How does a small protein grip a greasy wall of beta strands bordered by loops? Nonpolar surfaces need a close fit, and any polar group buried between them needs a partner. The target here is an outer membrane beta-barrel protein from Cytophagales, or possibly one domain of it.

Target sequence: MKWTLPSLVLLTLCYTITVAQQWQGQIGINLAALPGRSFELATAWSPNLNRWAFTFNAGYTYQNHANRIPSGYVCDCGFSALNTSGAFVKVGGRVDAIRSIKPQARIGLPIGIILIGSQYQQEGTIRSIAGGQDRYSTQSAQGFILSGGLTAALNIRLAARWNVDLGIQKFIGFKKRDDYLLFANYMTYQPGIGLTNWKNFRPGLQGIVTVNYRLNGL

Starting binder, 70 residues: DDLDEIFEIIKKVLSLFFDKEQVKMFKEMFEKFKKDSDDDDEESFAKSLIKAFFLLMKLSPDSNFFNVAQ

Predicted complex (target, then binder):
């Protein structure tokens, strides 16, 4: 009997208000991740999903081989094979710049800020020529990166429950990696973030093509 | 009109991701696709936006939007 009547009434009222607020959700798959050997599940949740949302995305990359020498860099050295795998999570929020003005518009423009957690496992084989012979050595690196990102997308309602986001993600801010493969100037794939130069911390752009299904709140 | 207002919002948002010359190119490409459109409704406006946006992504240097091995 340590719960006073006012405390119980307050807790009940808070619970009732929370439950009475109808949360809308949607779930989708980012098709732009598939060419990069990645699966990305996208979710969005809000009491008014047309205008704003909390976003929660999770995904995994299996054996992405993408790498690139920066333009103007002259080197006959590089990875003969590179594999990057890892998991990633993106949490954030977005507001629809168009539907905030025109709530019924078929075309929306969600703009968001995300925090990205990215775990990676990389293995690379370095090819070098010494004394006229090809030499190969294998190097590996693994770790975790926390970063920020900006998103913008054109949202198109295709049907009552189906909509599509067509947009971009911009990588902003990151922690410097201390465990990088040889030739750290190479751009290598980071799960959920994209091709990134670890030494110079350059922002990158990544495509978004998400097909969404609304769970409720039509 | 309402569509012109929407386009100005889209341009402002694009300037967060692209430089001034890229945004100018996007506007020019959108206007070209809009002129080539038979209709002047919301659907044709959306199609022109989509075409211009994907062309902008294709023409952007230094980006690998789909993280494909080279």
């Amino acid at each position: 009997m340590k719960w006073t009547l006012p405390s119980l009434v307050l807790l009940t009222l808070c619970y009732t208000i929370t439950v009475a607020q109808q949360w809308q959700g949607q779930i989708g798959i980012n098709l732009a991740a598939l060419p990069g050997r990645s699966f990305e599940l996208a979710t969005a949740w809000s009491p008014n999903l047309n205008r704003w949302a909390f976003t929660f995305n999770a995904g995994y990359t299996y054996q992405n081989h993408a790498n690139r020498i920066p333009s103007g860099y002259v080197c006959d050295c590089g990875f003969s094979a590179l594999n990057t795998s890892g998991a990633f999570v993106k949490v954030g929020g977005r507001v629809d710049a168009i539907r905030s003005i025109k709530p019924q518009a078929r075309i929306g423009l969600p703009i968001g800020i995300i925090l990205i957690g990215s775990q990676y496992q990389q293995e690379g084989t370095i090819r070098s020529i010494a004394g006229g012979q090809d030499r190969y050595s294998t190097q590996s690196a693994q770790g975790f990166i926390l970063s920020g990102g900006l998103t913008a997308a054109l949202n198109i309602r295709l049907a009552a429950r189906w909509n599509v986001d067509l947009g971009i993600q911009k990588f902003i801010g990151f922690k410097k990696r201390d465990d990088y493969l040889l030739f750290a100037n190479y751009m290598t794939y980071q799960p959920g973030i994209g091709l990134t130069n670890w030494k110079n911390f350059r922002p990158g752009l990544q495509g978004i093509v998400t097909v969404n299904y609304r769970l409720n709140g039509l | 009109d309402d569509l012109d207002e929407i386009f100005e919002i889209i341009k402002k948002v694009l300037s967060l991701f692209f430089d001034k010359e890229q945004v100018k190119m996007f506007k020019e490409m959108f206007e070209k696709f809009k002129k080539d459109s038979d209709d002047d409704d919301e659907e044709s406006f959306a199609k022109s936006l989509i075409k211009a946006f994907f062309l902008l992504m294709k023409l952007s240097p230094d980006s690998n939007f789909f993280n494909v091995a080279q």

Every structure and binding effect described here is computed, not measured. Mutated residues always belong to the binder, and the residues they touch belong to the target. Each mutant is built from the current lead, initially the starting binder, and compared with it.

What happens with arginine in place of Phe65, isoleucine in place of Val68 and tryptophan in place of Ala69? These tail residues touch, respectively, the target's Ile168 and Leu205–Gly207, its Pro35, and its His65.

Result: The mutant is far inferior by the score. No reliable pose emerges, so contacts cannot explain why.

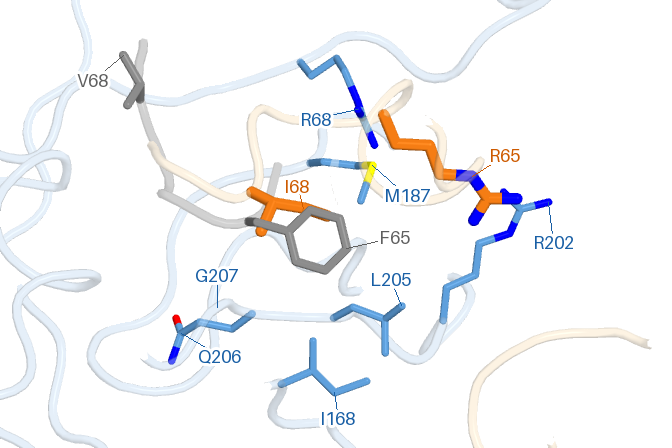
Arginine in place of Phe65 and isoleucine in place of Val68, overlaid on the earlier pose near target Ile168 and Leu205–Gly207, with old side chains gray, new ones orange and target residues blue. The close-ups each come from a single predicted structure, whose polar contacts are dashed; the text counts only contacts that most of the models share.

What about isoleucine in place of Ala46, histidine in place of Asn64 and glutamine in place of Asn67? Ala46 touches Ile107, Asn64 touches Leu195, and Asn67 hydrogen-bonds to Leu195, Gln206 and the target's Asn64.

Result: Superior by the score, this becomes the current lead. Ile46 additionally reaches Arg106 and Ile156. His64 forms backbone hydrogen bonds with Leu205 and Gly207, while Gln67 bonds to Ala32, Gly36 and Tyr189. Fuller packing and a better-anchored tail may both contribute.

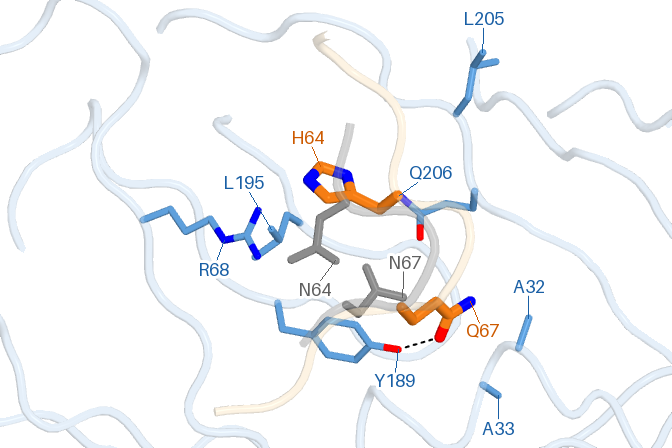
Glutamine in place of Asn67 and histidine in place of Asn64, near target Ala32, Tyr189 and Leu205.

How do methionine in place of Phe45, methionine in place of Asp62 and tyrosine in place of Phe65 fare? Phe45 rests on Ile107, Asp62 bonds to Leu205 through the backbone, and Phe65 now touches Leu166, Gly207 and Val209.

Result: The set is predicted to be very harmful. Met45 loses steady contact, Met62 merely packs against Leu205, and Tyr65 shifts to Met187, suggesting a displaced tail.

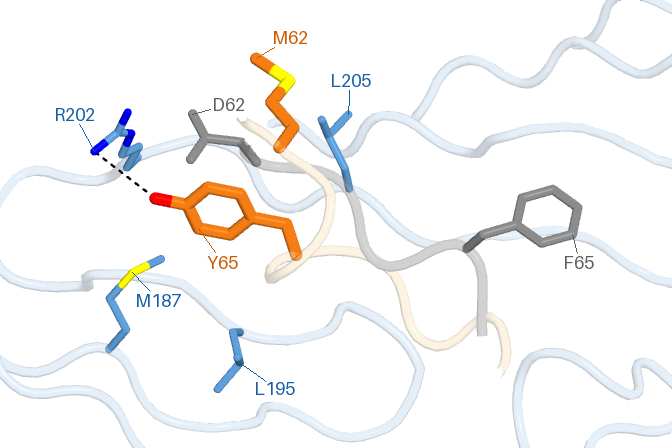
Tyrosine in place of Phe65 and methionine in place of Asp62, near target Met187 and Leu205, with the old binder overlaid.

What follows from glutamine in place of Phe54, phenylalanine in place of Met57 and threonine in place of Phe65? Both original phenylalanines touch Leu166, and Met57 touches Ile168.

Result: By the score, it is much inferior. Phe57 keeps Ile168, but Gln54 disengages, Thr65 moves to Gln206, and binder Phe53 loses Leu166 and Ile168. Polar replacements probably cover this greasy patch poorly.

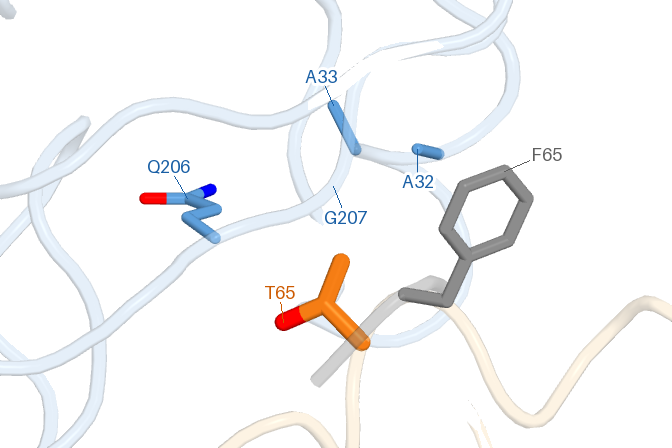
Threonine in place of Phe65, near target Gln206 and Gly207, with the old binder overlaid.

What of glutamate in place of both Asp2 and Asp36, leucine in place of Phe65 and threonine in place of Val68? Asp2 forms a salt bridge with Lys102, Asp36 has no steady partner, Phe65 touches Leu166, Gly207 and Val209, and Val68 grazes Pro35.

Result: The combination is predicted to be helpful and becomes the current lead. Glu2 still touches Lys102, Glu36 stays free, and Leu65 only brushes the target. Thr68 and binder Ala69 gain backbone hydrogen bonds to the target's Asn64 and His65, which may secure the tail.

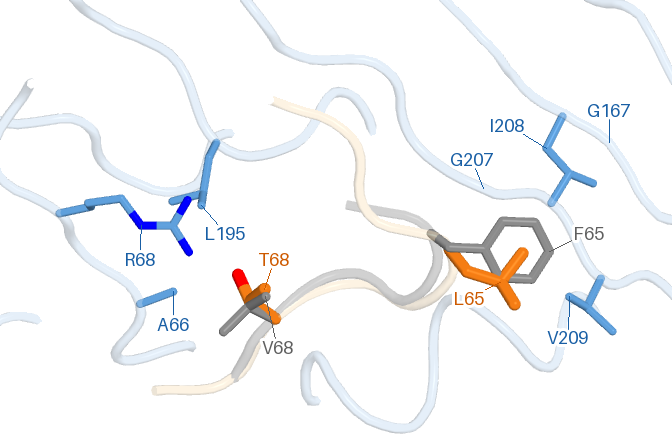
Leucine in place of Phe65 and threonine in place of Val68, near target Ala66 and Gly207–Val209.

What comes of glutamine in place of Glu2, leucine in place of Phe17, proline in place of Glu43 and isoleucine in place of Leu49? Glu2 touches Lys102, Phe17 spans Leu150–Ala152, Ile168, Lys170 and Leu205, Glu43 pairs with Arg106, and Leu49 touches Leu154.

Result: This mutant is far inferior by the score and has no dependable pose. Losing the broad ring or putting proline in a helix could be responsible.

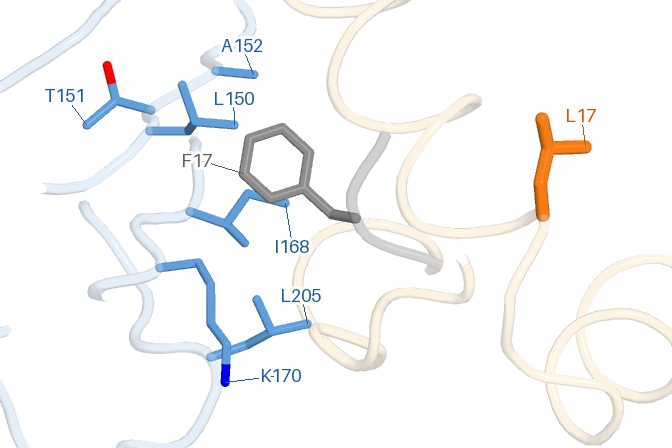
Leucine in place of Phe17, overlaid on the earlier pose near target Leu150, Ala152 and Ile168.

How does the binder respond to lysine in place of Glu5, aspartate in place of Ile9 and arginine in place of Glu42? The originals meet Lys102, Ile98 and Arg106, respectively, the first through a salt bridge.

Result: The mutations are predicted to be strongly harmful. None of the new residues keeps steady contact. Positive charges are presumably repelled by Lys102 and Arg106, and aspartate is a poor partner for isoleucine.

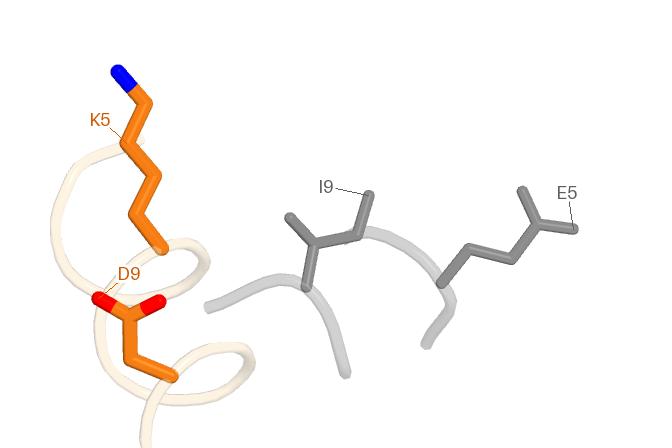
Aspartate in place of Ile9 and lysine in place of Glu5, with the old binder overlaid and no target residue close enough to draw.

What about glutamate in place of Leu65 and methionine in place of Gln67? Leu65 grazes Ala32 and Gln206–Val209, while Gln67 hydrogen-bonds to Ala32, Gly36 and Tyr189.

Result: The pair is much inferior by the score. Glu65 finds a salt bridge with target Arg68, but Met67 disengages and binder His64 loses its Gly207 bond. One ion pair apparently cannot replace that network.

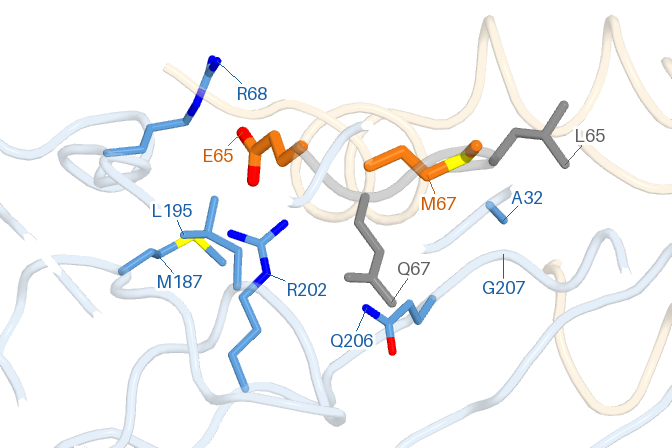
Methionine in place of Gln67 and glutamate in place of Leu65, near target Ala32, Arg68 and Gln206.

What do tryptophan in place of Phe45 and glutamate in place of Ser63 do? Phe45 lies against Ile107, and Ser63 skims Leu205.

Result: They are predicted to be very harmful. Trp45 has no steady partner, Glu63 makes only glancing contacts, and binder Asp62 and His64 lose their backbone bonds to Leu205. Both replacements may be too bulky.

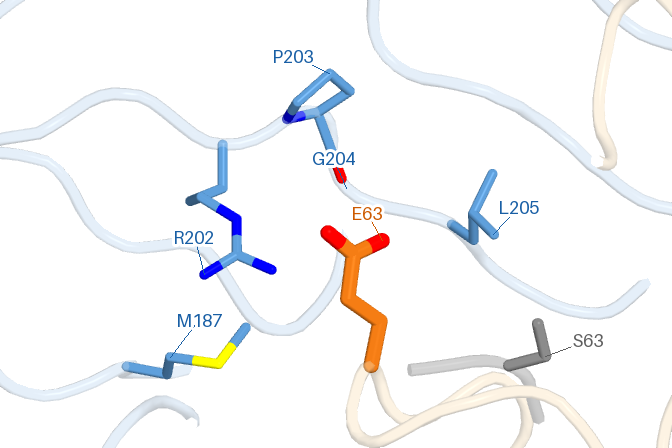
Glutamate in place of Ser63, near target Pro203–Leu205, with the old binder overlaid.

What happens with serine in place of Glu2, threonine in place of Val13, leucine in place of Phe17 and glutamine in place of Glu43? The glutamates meet Lys102 and Arg106, Val13 touches Leu109 and Ile111, and Phe17 covers the patch around Ala152.

Result: By the score, the mutant is far inferior. Thr13 keeps both partners, but Ser2 barely reaches Lys102, Gln43 loses the salt bridge, and Leu17 only grazes Ala152. Leucine seems unable to match the ring's coverage.

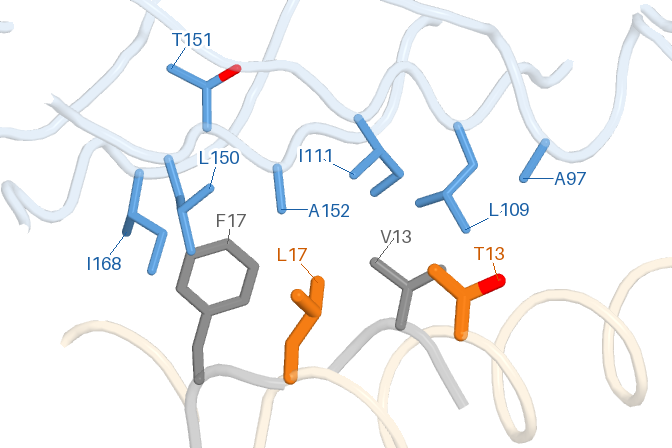
Leucine in place of Phe17 and threonine in place of Val13, near target Leu109, Ile111 and Ala152.

How about lysine in place of Glu5, asparagine in place of Phe17, glutamate in place of Asp62 and tyrosine in place of Leu65? Glu5 pairs with Lys102, Phe17 covers the Ala152 patch, Asp62 bonds to Leu205, and Leu65 brushes Gln206–Val209.

Result: The set is predicted to be severely harmful, leaving no trustworthy pose. Charge reversal and loss of the ring are plausible causes, though neither is isolated.

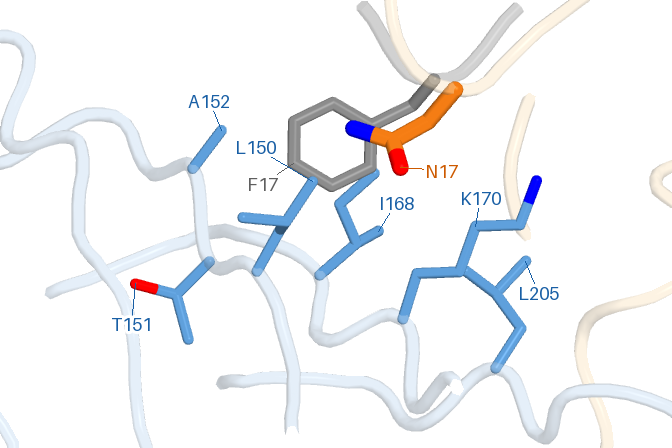
Asparagine in place of Phe17, near target Leu150, Ala152 and Ile168.

What follows from threonine in place of Val13 and alanine in place of Ser63? Val13 sits against Leu109 and Ile111, while Ser63 skims Leu205.

Result: This mutant is superior by the score and becomes the current lead. Thr13 retains valine's contacts, Ala63 packs against Leu205, and binder Leu65 gains a backbone hydrogen bond to Gln206. A small nonpolar residue may seat the tail better. Thr13 was probably not the main problem in its earlier appearance.

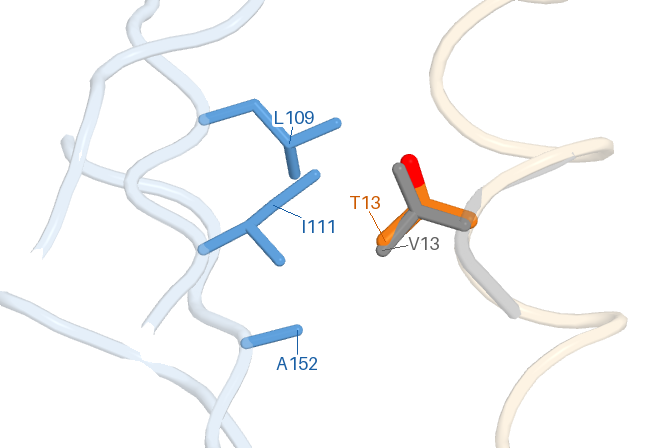
Threonine in place of Val13, near target Leu109 and Ile111.

What of tyrosine in place of both Glu5 and Leu65? Glu5 pairs with Lys102, and the Leu65 backbone bonds to Gln206.

Result: The pair is predicted to be harmful. Tyr5 touches Ile101, and Tyr65 touches Gly207 and Val209 and bonds to the Ile208 backbone. These gains apparently fail to offset the lost salt bridge and the departure of binder Phe53 and Phe54 from Leu166.

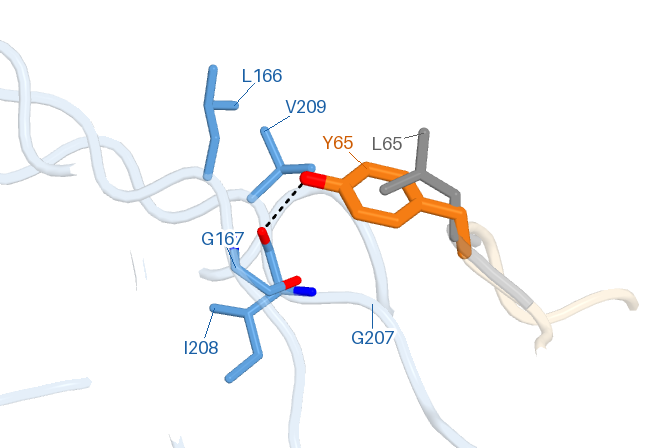
Tyrosine in place of Leu65, near target Leu166 and Gly207–Val209.

What comes of glutamate in place of Leu65, serine in place of Phe66 and leucine in place of Gln70? Leu65 bonds to Gln206, Phe66 contacts Leu31, Ala32, Pro35 and Val209, and Gln70 grazes the target's His65–Asn67.

Result: It is much inferior by the score. Leu70 reaches Pro35, but Glu65 and Ser66 make only light contacts, and binder Asp62 and His64 lose backbone bonds. The tail probably needs its nonpolar anchors.

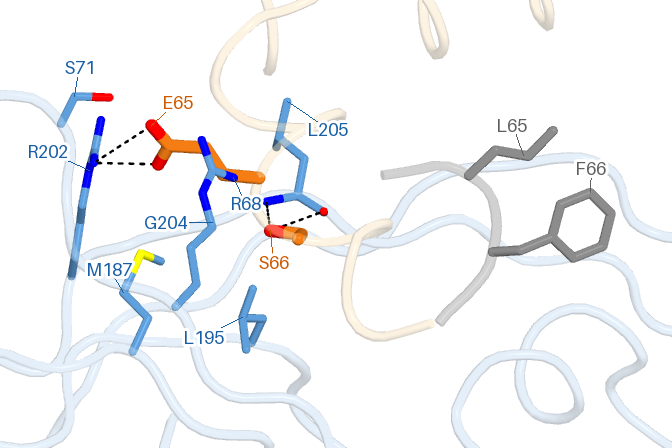
Serine in place of Phe66 and glutamate in place of Leu65, near target Arg68, Leu195 and Leu205, with the old binder overlaid.

How do glutamate in place of Ile46 and phenylalanine in place of Gln67 fare? Ile46 touches Arg106, Ile107 and Ile156, while Gln67 bonds to Ala32 and Tyr189.

Result: Together they are predicted to be very harmful. Glu46 pairs with Arg106, but binder Glu43 loses that salt bridge, the Ile156 contact goes, and Phe67 disengages. The mutant seems to trade packing and hydrogen bonds for no net ion pair.

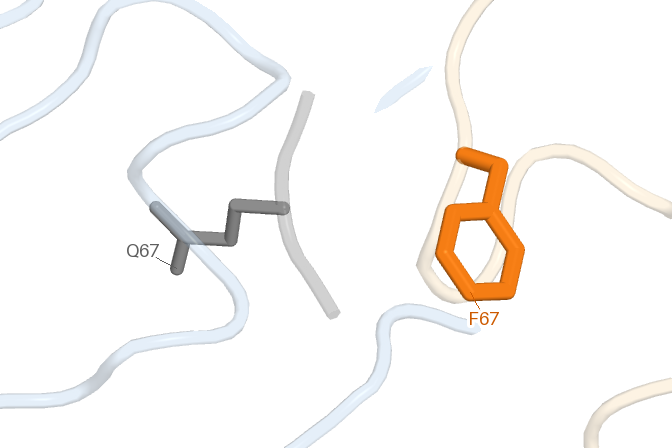
Phenylalanine in place of Gln67, with the old binder overlaid and no target residue close enough to draw.

What happens with alanine in place of Ile9, valine in place of Ile10 and asparagine in place of Phe53? These touch Ile98, Leu109 and Leu166–Ile168, respectively.

Result: The mutant is far inferior by the score, without a credible pose. Shrinking three nonpolar contacts at once probably leaves too little to bury.

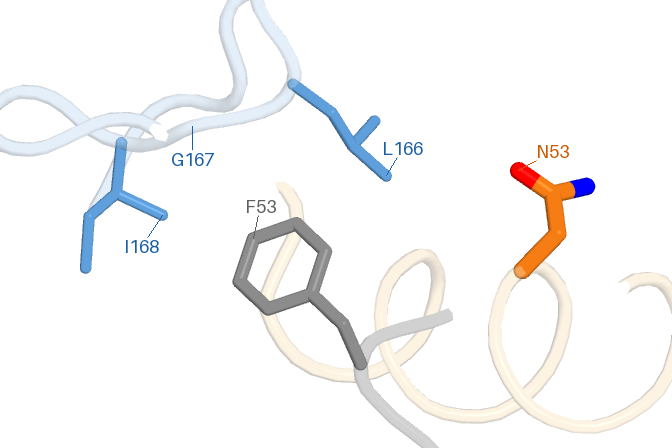
Asparagine in place of Phe53, overlaid on the earlier pose near target Leu166–Ile168.

The best design is therefore the lead that gained Thr13 and Ala63, also carrying Glu2, Glu36, Ile46, His64, Leu65, Gln67 and Thr68. It is far superior to the start by the score, with a confidently predicted interface.

Final sequence: DELDEIFEIIKKTLSLFFDKEQVKMFKEMFEKFKKESDDDDEESFIKSLIKAFFLLMKLSPDAHLFQTAQ

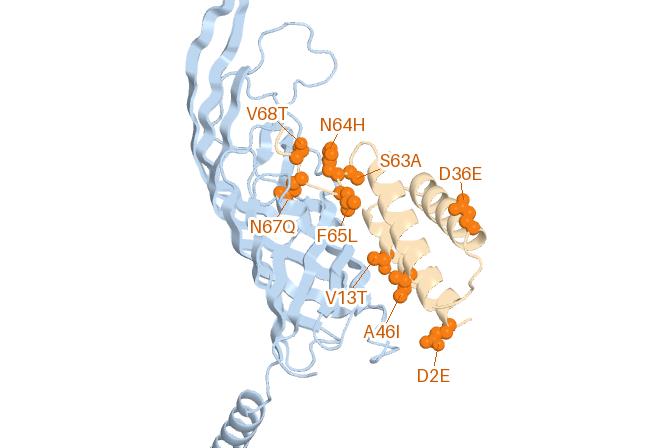
The final complex, with the target pale blue, the binder pale orange and side chains that differ from the start as orange spheres.

What does this target want? Since the mutations came in groups, individual preferences remain inferences. The predictions favor broad nonpolar coverage: binder Phe17 over the target's Ala152 patch, Phe53 and Phe54 at Leu166, Phe45 and Ile46 at Ile107, and isoleucines at 9 and 10 against Ile98 and Leu109. They favor acidic residues at binder positions 2 and 5 beside Lys102, and at 42 and 43 beside Arg106.

In the binder's tail, they favor backbone hydrogen bonds to target Leu205–Gly207, with small Ala63, nonpolar Leu65 and Phe66, and Gln67 bonding to Tyr189. They disfavor positive charges facing the basic residues, smaller or polar replacements for the phenylalanines at 17, 53, 54 and 66, charged residues or tyrosine at 65, and nonpolar residues at 67.